The target is a coiled coil domain-containing protein from Betaproteobacteria.

Target sequence: MSKHDDYTQAMKRQLDDLNEKMNALDAKAAEAKAEARDAYKAEVAKMRHQYKLAQTQFDKLKAAGEESWDKTVAEMDKIRDAFVHSFSYFKSQI

Starting nanobody, numbered sequentially along its chain: QVQLQESGGGLVQAGGSLRLSCAASGSISDSDIVGWYRQAPGKQREFVAISVFDIPHYAGSVKGRFTISRDNAKNTVYLQMNSLEPEDTAVYYCNVWRGARDYWGQGTQVTVSA

A model of the two together, with the target as the first chain:
């Protein structure tokens, strides 16, 4: 198995897991009391946007050729880390 | 089902250090999100630290003083607490998020005297 395939499969597992956890937090945010609900909905919307950005970059990663691979991985890492930061912030508030 | 048991709490002088450990009843994987929370008397539980794919995030009040880590071979999560202040006095709880479920430990008391 190539380093390309190993990285791609690991990244897919990370994004799928974070998406599942995000959906569980979304359900909790919908059940929140009124005074907190709007803030939680705003954070969930931000995370959904971050997830879409990560998924888009993941599609570019899957299509990357050998000569562009390192740059595409670096961009994927940055976008995944931004998603993780937003997720971690939201988790810290609930 | 994951069972968590914290240890390493106790009484320490201000400026001192403690290392908390959280033993898990099964394997901890890289996809498990691990964290530490604390609750002081009369206050709500507050966030201390979380690690997502080994990327740490800390509460502002502990950043630079506390370090979260894990040793998956030992199925253990750690919180290294340095430069302890009386305001750090609390029960500290370990948290593991696996799949869509949170698991919590029973807590360990940390008391920081002036």
């Amino acid at each position: 198995m190539s380093k390309h395939d190993d990285y791609t499969q690991a990244m897919k597992r990370q994004l799928d897991d974070l998406n599942e956890k995000m959906n569980a937090l979304d359900a909790k945010a919908a059940e929140a009391k009124a005074e907190a609900r709007d803030a939680y909905k705003a954070e969930v919307a931000k995370m959904r946007h971050q997830y879409k950005l990560a998924q888009t970059q993941f599609d570019k990663l899957k299509a990357a050729g050998e000569e562009s691979w390192d740059k595409t991985v670096a961009e994927m890492d940055k976008i995944r880390d931004a998603f993780v930061h937003s997720f971690s912030y939201f988790k810290s508030q609930i | 089902q994951v069972q968590l048991q914290e240890s390493g709490g106790g009484l320490v002088q201000a400026g001192g250090s403690l290392r908390l450990s959280c033993a898990a009843s099964g394997s901890i994987s890289d996809s498990d999100i691990v964290g530490w929370y604390r609750q002081a008397p009369g206050k709500q539980r507050e966030f201390v630290a979380i690690s997502v794919f080994d990327i740490p995030h800390y509460a502002g009040s502990v950043k630079g003083r506390f370090t979260i880590s894990r040793d998956n071979a030992k199925n253990t999560v750690y919180l290294q607490m340095n430069s302890l202040e009386p305001e750090d006095t609390a029960v500290y709880y370990c948290n593991v998020w696996r799949g869509a479920r949170d698991y919590w430990g029973q807590g360990t008391q940390v008391t920081v005297s002036a």

All structures and outcomes here come from computed predictions, not from measurements.

## Design 1: F53L

Problem: What does F53L, in the binder's CDR2, do to the starting design?

Solution: It is predicted to weaken binding greatly. F53 rests against target Q14 and L18, whereas the leucine variant cannot be placed confidently. Leucine is also hydrophobic, so the ring's size or shape probably matters. The start remains the working design.

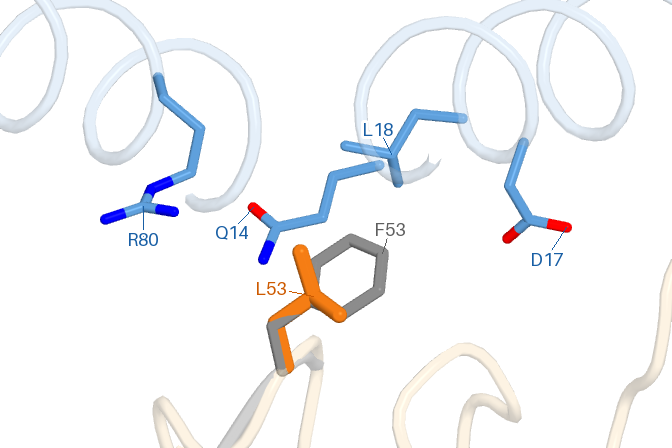
F53L is overlaid on the earlier pose, with the old side chain gray, the new one orange, and target Q14, D17, L18 and R80 blue. Here and below, any dashes link polar atoms that lie close in one sampled model; some don't hold up in repeat predictions, and the text doesn't count them.

## Design 2: I55F and R98E

Problem: How does the binder fare with I55F in CDR2 and R98E in CDR3?

Solution: A large predicted loss rules out the pair. I55 packs against target R80 and V84, and binder R98 grazes target K21; the variant has no reliable pose. Added bulk, charge reversal or both could be responsible.

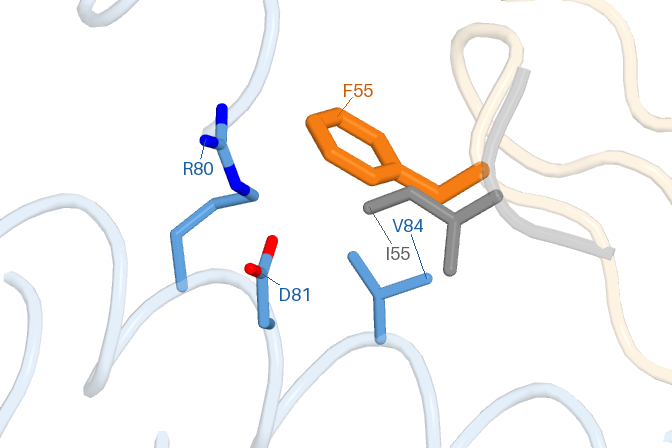
I55F is shown with target R80, D81 and V84.

## Design 3: S31T and G99N

Problem: What follows from combining S31T in CDR1 with G99N in CDR3?

Solution: Binding is predicted to weaken, so neither stays. Binder S31 only brushes target D17 and K21, while T31 packs against D17 and makes a backbone hydrogen bond to K21. N99 loses glycine's faint contacts. The binder shifts, gaining some contacts, but its F47, I50 and I55 leave target S92, K91 and V84, respectively, which may outweigh the gains.

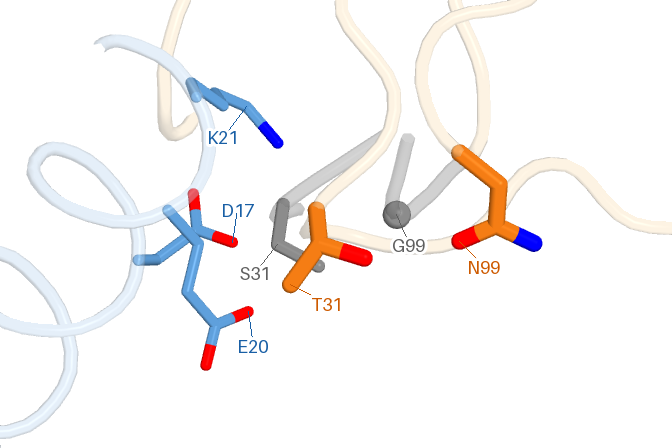
S31T and G99N appear with target D17, E20 and K21.

## Design 4: G99S

Problem: What does G99S do alone?

Solution: It brings a predicted loss and is dropped. G99 skims target E20 and K21, but serine finds no steady partner. The pose shifts again, separating binder F47, I50 and W97 from target S92, K91 and L25, respectively. New packing elsewhere apparently fails to compensate.

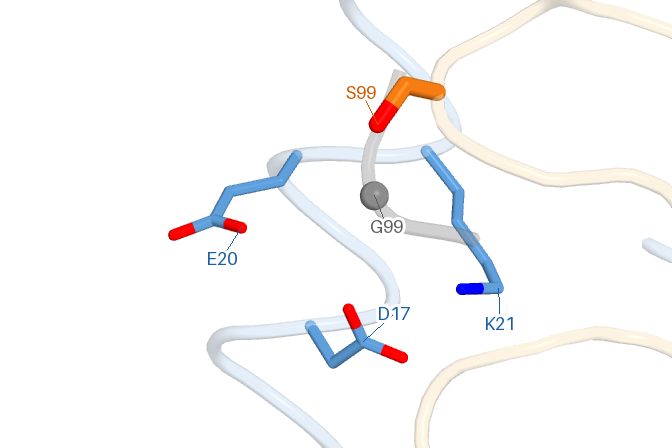
G99S is shown with target D17, E20 and K21.

## Design 5: N95W

Problem: How does N95W in CDR3 affect the working design?

Solution: Predicted binding falls sharply, so N95 stays. Asparagine only just reaches target K91, and tryptophan leaves the binder without a dependable pose. There may be too little room for its double ring.

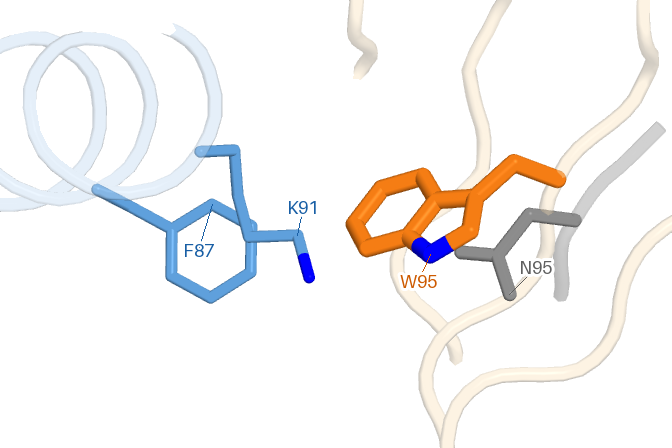
N95W appears with target F87 and K91.

## Design 6: W97H

Problem: What comes of exchanging CDR3 rings through W97H?

Solution: The predicted loss is large, and W97 is retained. Tryptophan spans target K21, A24, L25, F87 and K91, while histidine yields no convincing placement. Its smaller, more polar ring probably cannot cover this broad patch.

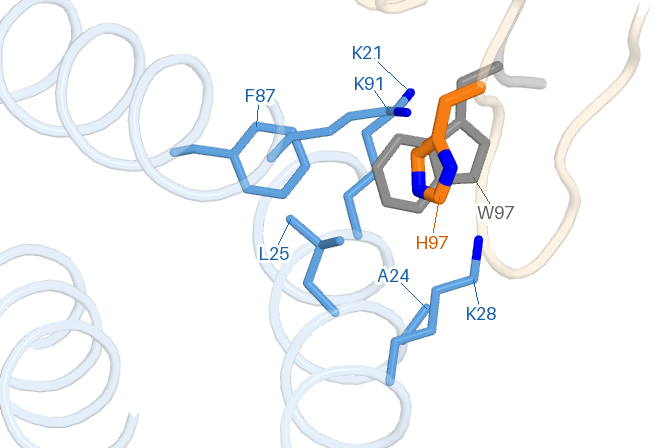
W97H is shown with target K21, A24, L25, K28, F87 and K91.

## Design 7: A100V

Problem: What does A100V do in CDR3?

Solution: It is predicted to strengthen binding and enters the working design. Alanine hardly reaches target A24, whereas valine packs against both A24 and E20. Its branched side chain plausibly closes a gap against the helix.

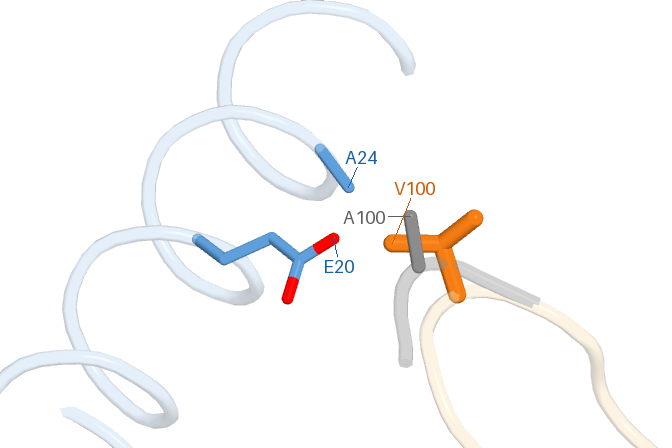
A100V appears with target E20 and A24.

## Design 8: F53Y and H57N

Problem: How do the CDR2 mutations F53Y and H57N fare together?

Solution: They give a predicted gain, and both carry forward. Y53 preserves phenylalanine's packing against target Q14, D17 and L18 and adds a hydrogen bond to D17. H57 lay against target S88 and Y89; N57 keeps S88 and hydrogen-bonds to it. Binder G99 loses a backbone hydrogen bond to target K21. This design alone cannot divide the credit.

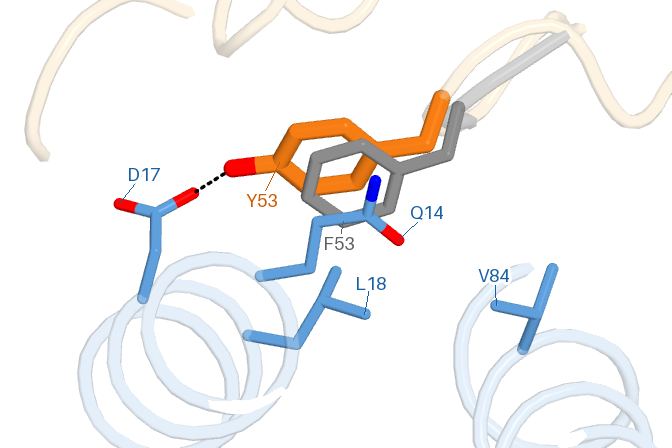
F53Y is shown with target Q14, D17, L18 and V84.

## Design 9: V100A

Problem: What happens when V100A restores the original alanine?

Solution: The reversal is predicted to weaken binding, so V100 stays. Packing against target A24 fades to glancing contact with A24 and K28. Binder W97 picks up A24, but binder D102 loses its salt bridge to K28. Valine may help seat CDR3.

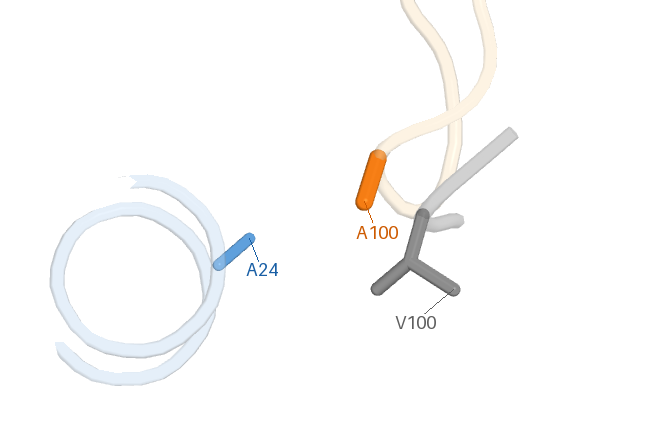
V100A appears with target A24.

## Design 10: Y53F

Problem: What does Y53F do with binder N57 still present?

Solution: It causes a large predicted loss, so Y53 remains. Phenylalanine still meets target Q14, D17 and L18, but the hydrogen bond to D17 disappears. Because only the hydroxyl is removed, that group appears important to the working design.

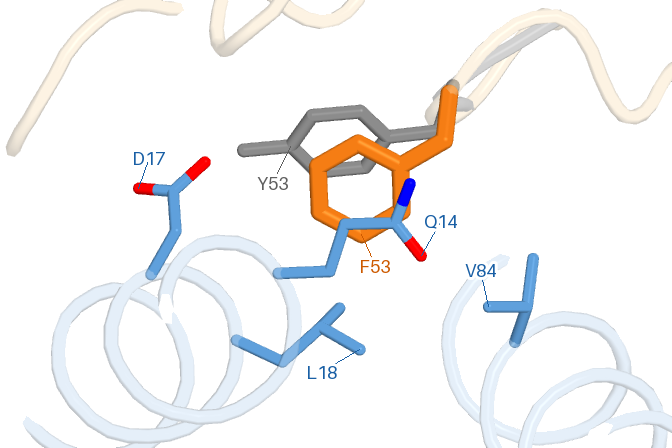
Y53F is shown with target Q14, D17, L18 and V84.

## Design 11: Y53D

Problem: How does the binder respond to the acidic mutation Y53D?

Solution: Binding is predicted to weaken greatly, and the mutation is discarded. No trustworthy pose remains. Aspartate lacks the ring that covers target Q14 and L18, and its charge may repel target D17.

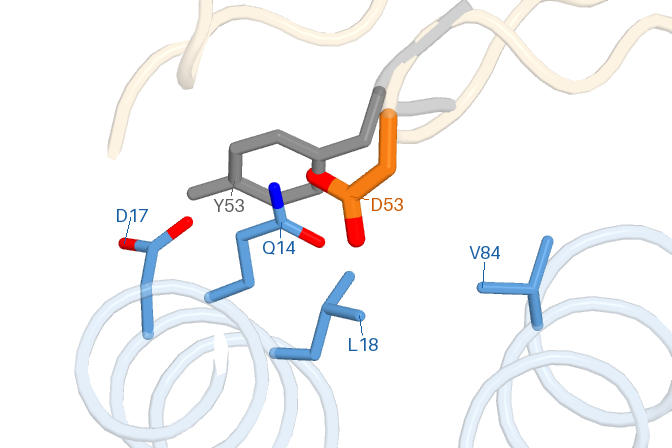
Y53D is overlaid on the earlier pose beside target Q14, D17, L18 and V84.

## Design 12: I55M

Problem: What is the effect of I55M in CDR2?

Solution: A large predicted loss leaves I55 in place. Isoleucine sits against target R80 and V84, but the methionine variant's placement is uncertain. This site may prefer a compact, branched side chain to a longer, flexible one.

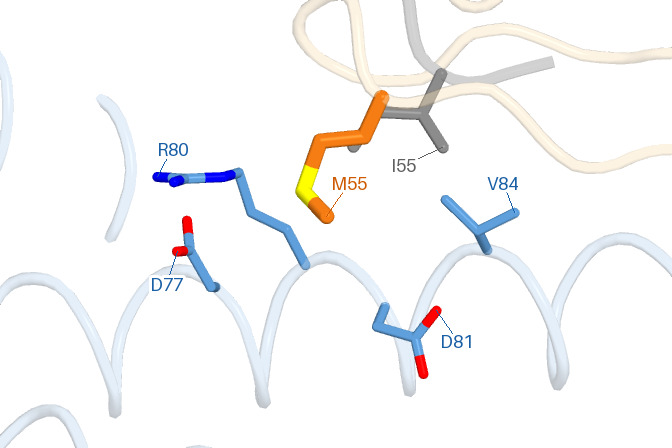
I55M appears with target D77, R80, D81 and V84.

## Design 13: N57E

Problem: What does N57E do in the same loop?

Solution: It is predicted to weaken binding substantially and is rejected. Asparagine's packing and hydrogen bond with target S88 give way to glutamate packing against target V84. Despite new contacts elsewhere, binder F47, I50 and W97 lose target S92, K91 and K21, respectively. The longer, charged side chain seems to disturb the wider interface.

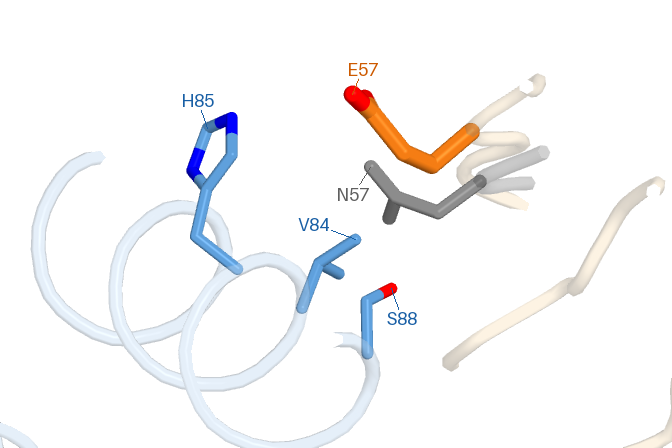
N57E is shown with target V84, H85 and S88.

## Design 14: Y53H

Problem: How does Y53H compare with the working design?

Solution: The result is a large predicted loss, so tyrosine stays. Histidine retains both the packing against target Q14, D17 and L18 and the hydrogen bond to D17. The contacts therefore do not explain the difference.

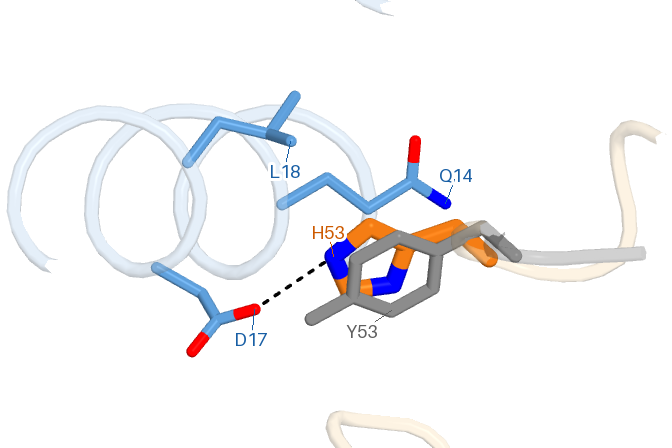
Y53H appears with target Q14, D17 and L18.

## Design 15: Y53S

Problem: What about Y53S, another hydroxyl-bearing choice?

Solution: Predicted binding drops steeply, and serine is not kept. It contacts target Q14, including through a backbone hydrogen bond, but loses D17 and L18. Although binder Y37 gains target S92, serine is probably too short to replace tyrosine.

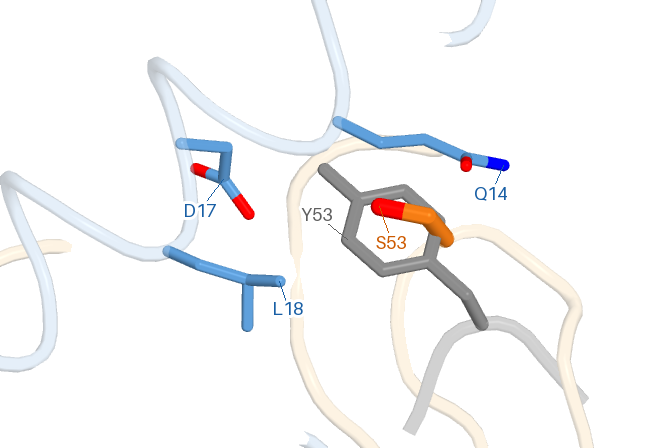
Y53S is shown with target Q14, D17 and L18.

## Design 16: V52P

Problem: What follows from V52P in CDR2?

Solution: The predicted loss is large, so V52 remains. Both residues pack against target V84, leaving no explanation in the contacts. Proline restricts the backbone and removes its amide hydrogen, which might strain the loop.

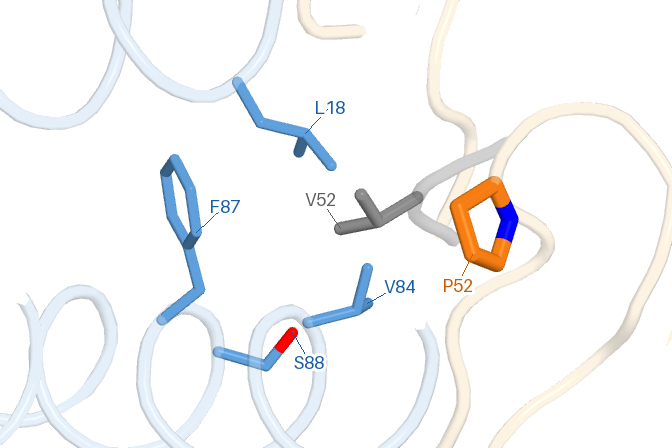
V52P appears with target L18, V84, F87 and S88.

## Design 17: G99D

Problem: How does G99D in CDR3 fare?

Solution: It is predicted to strengthen binding and joins the working design. Glycine grazes target K21, and aspartate has no lasting target contact, so direct contacts do not explain the gain. Longer-range attraction to target lysines is possible, something the neutral serine and asparagine tried in the starting design would lack.

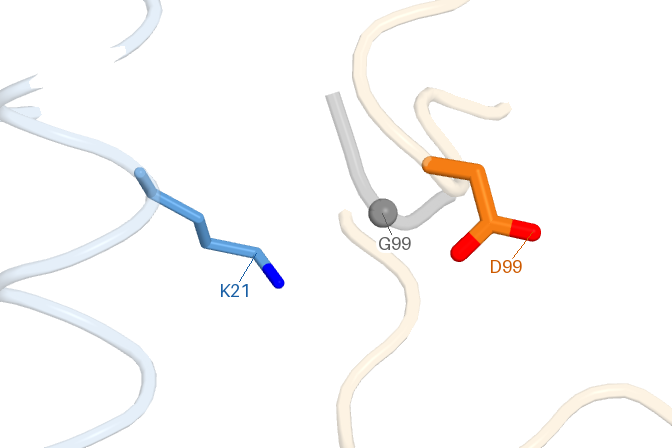
G99D is shown with target K21.

## What the predictions favor

The best design combines F53Y, H57N, G99D and A100V for a large predicted gain over the start.

Final sequence: QVQLQESGGGLVQAGGSLRLSCAASGSISDSDIVGWYRQAPGKQREFVAISVYDIPNYAGSVKGRFTISRDNAKNTVYLQMNSLEPEDTAVYYCNVWRDVRDYWGQGTQVTVSA

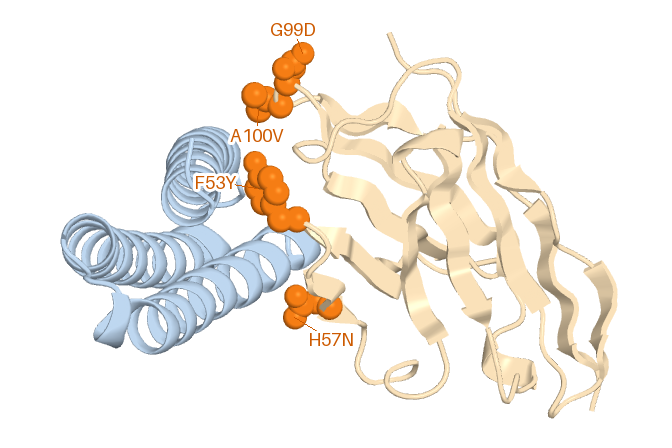
The final complex shows the target in pale blue and the binder in pale orange, with side chains that differ from the start as orange spheres.

The predictions favor two large aromatic binder residues against the target's helices. Y53 covers target Q14, D17 and L18 and hydrogen-bonds to D17, while W97 spans target K21, L25, F87 and K91.

Around them, branched hydrophobic binder residues are preferred: V52 against target V84 and F87, I55 against R80, D81 and V84, and V100 against A24. Neutral, polar N57 meets target H85 and S88, with its hydrogen bond now going to H85, though its advantage over histidine is never isolated. Aspartate is favored at binder position 99 without a steady partner.

Binder I33, F47 and I50 add packing, and D102 forms salt bridges with target K28 and K91, but alternatives there are untested.

The predictions argue against smaller side chains at binder positions 53 and 97, proline at 52, methionine at 55, glutamate at 57, tryptophan at 95, serine at 99 and alanine at 100.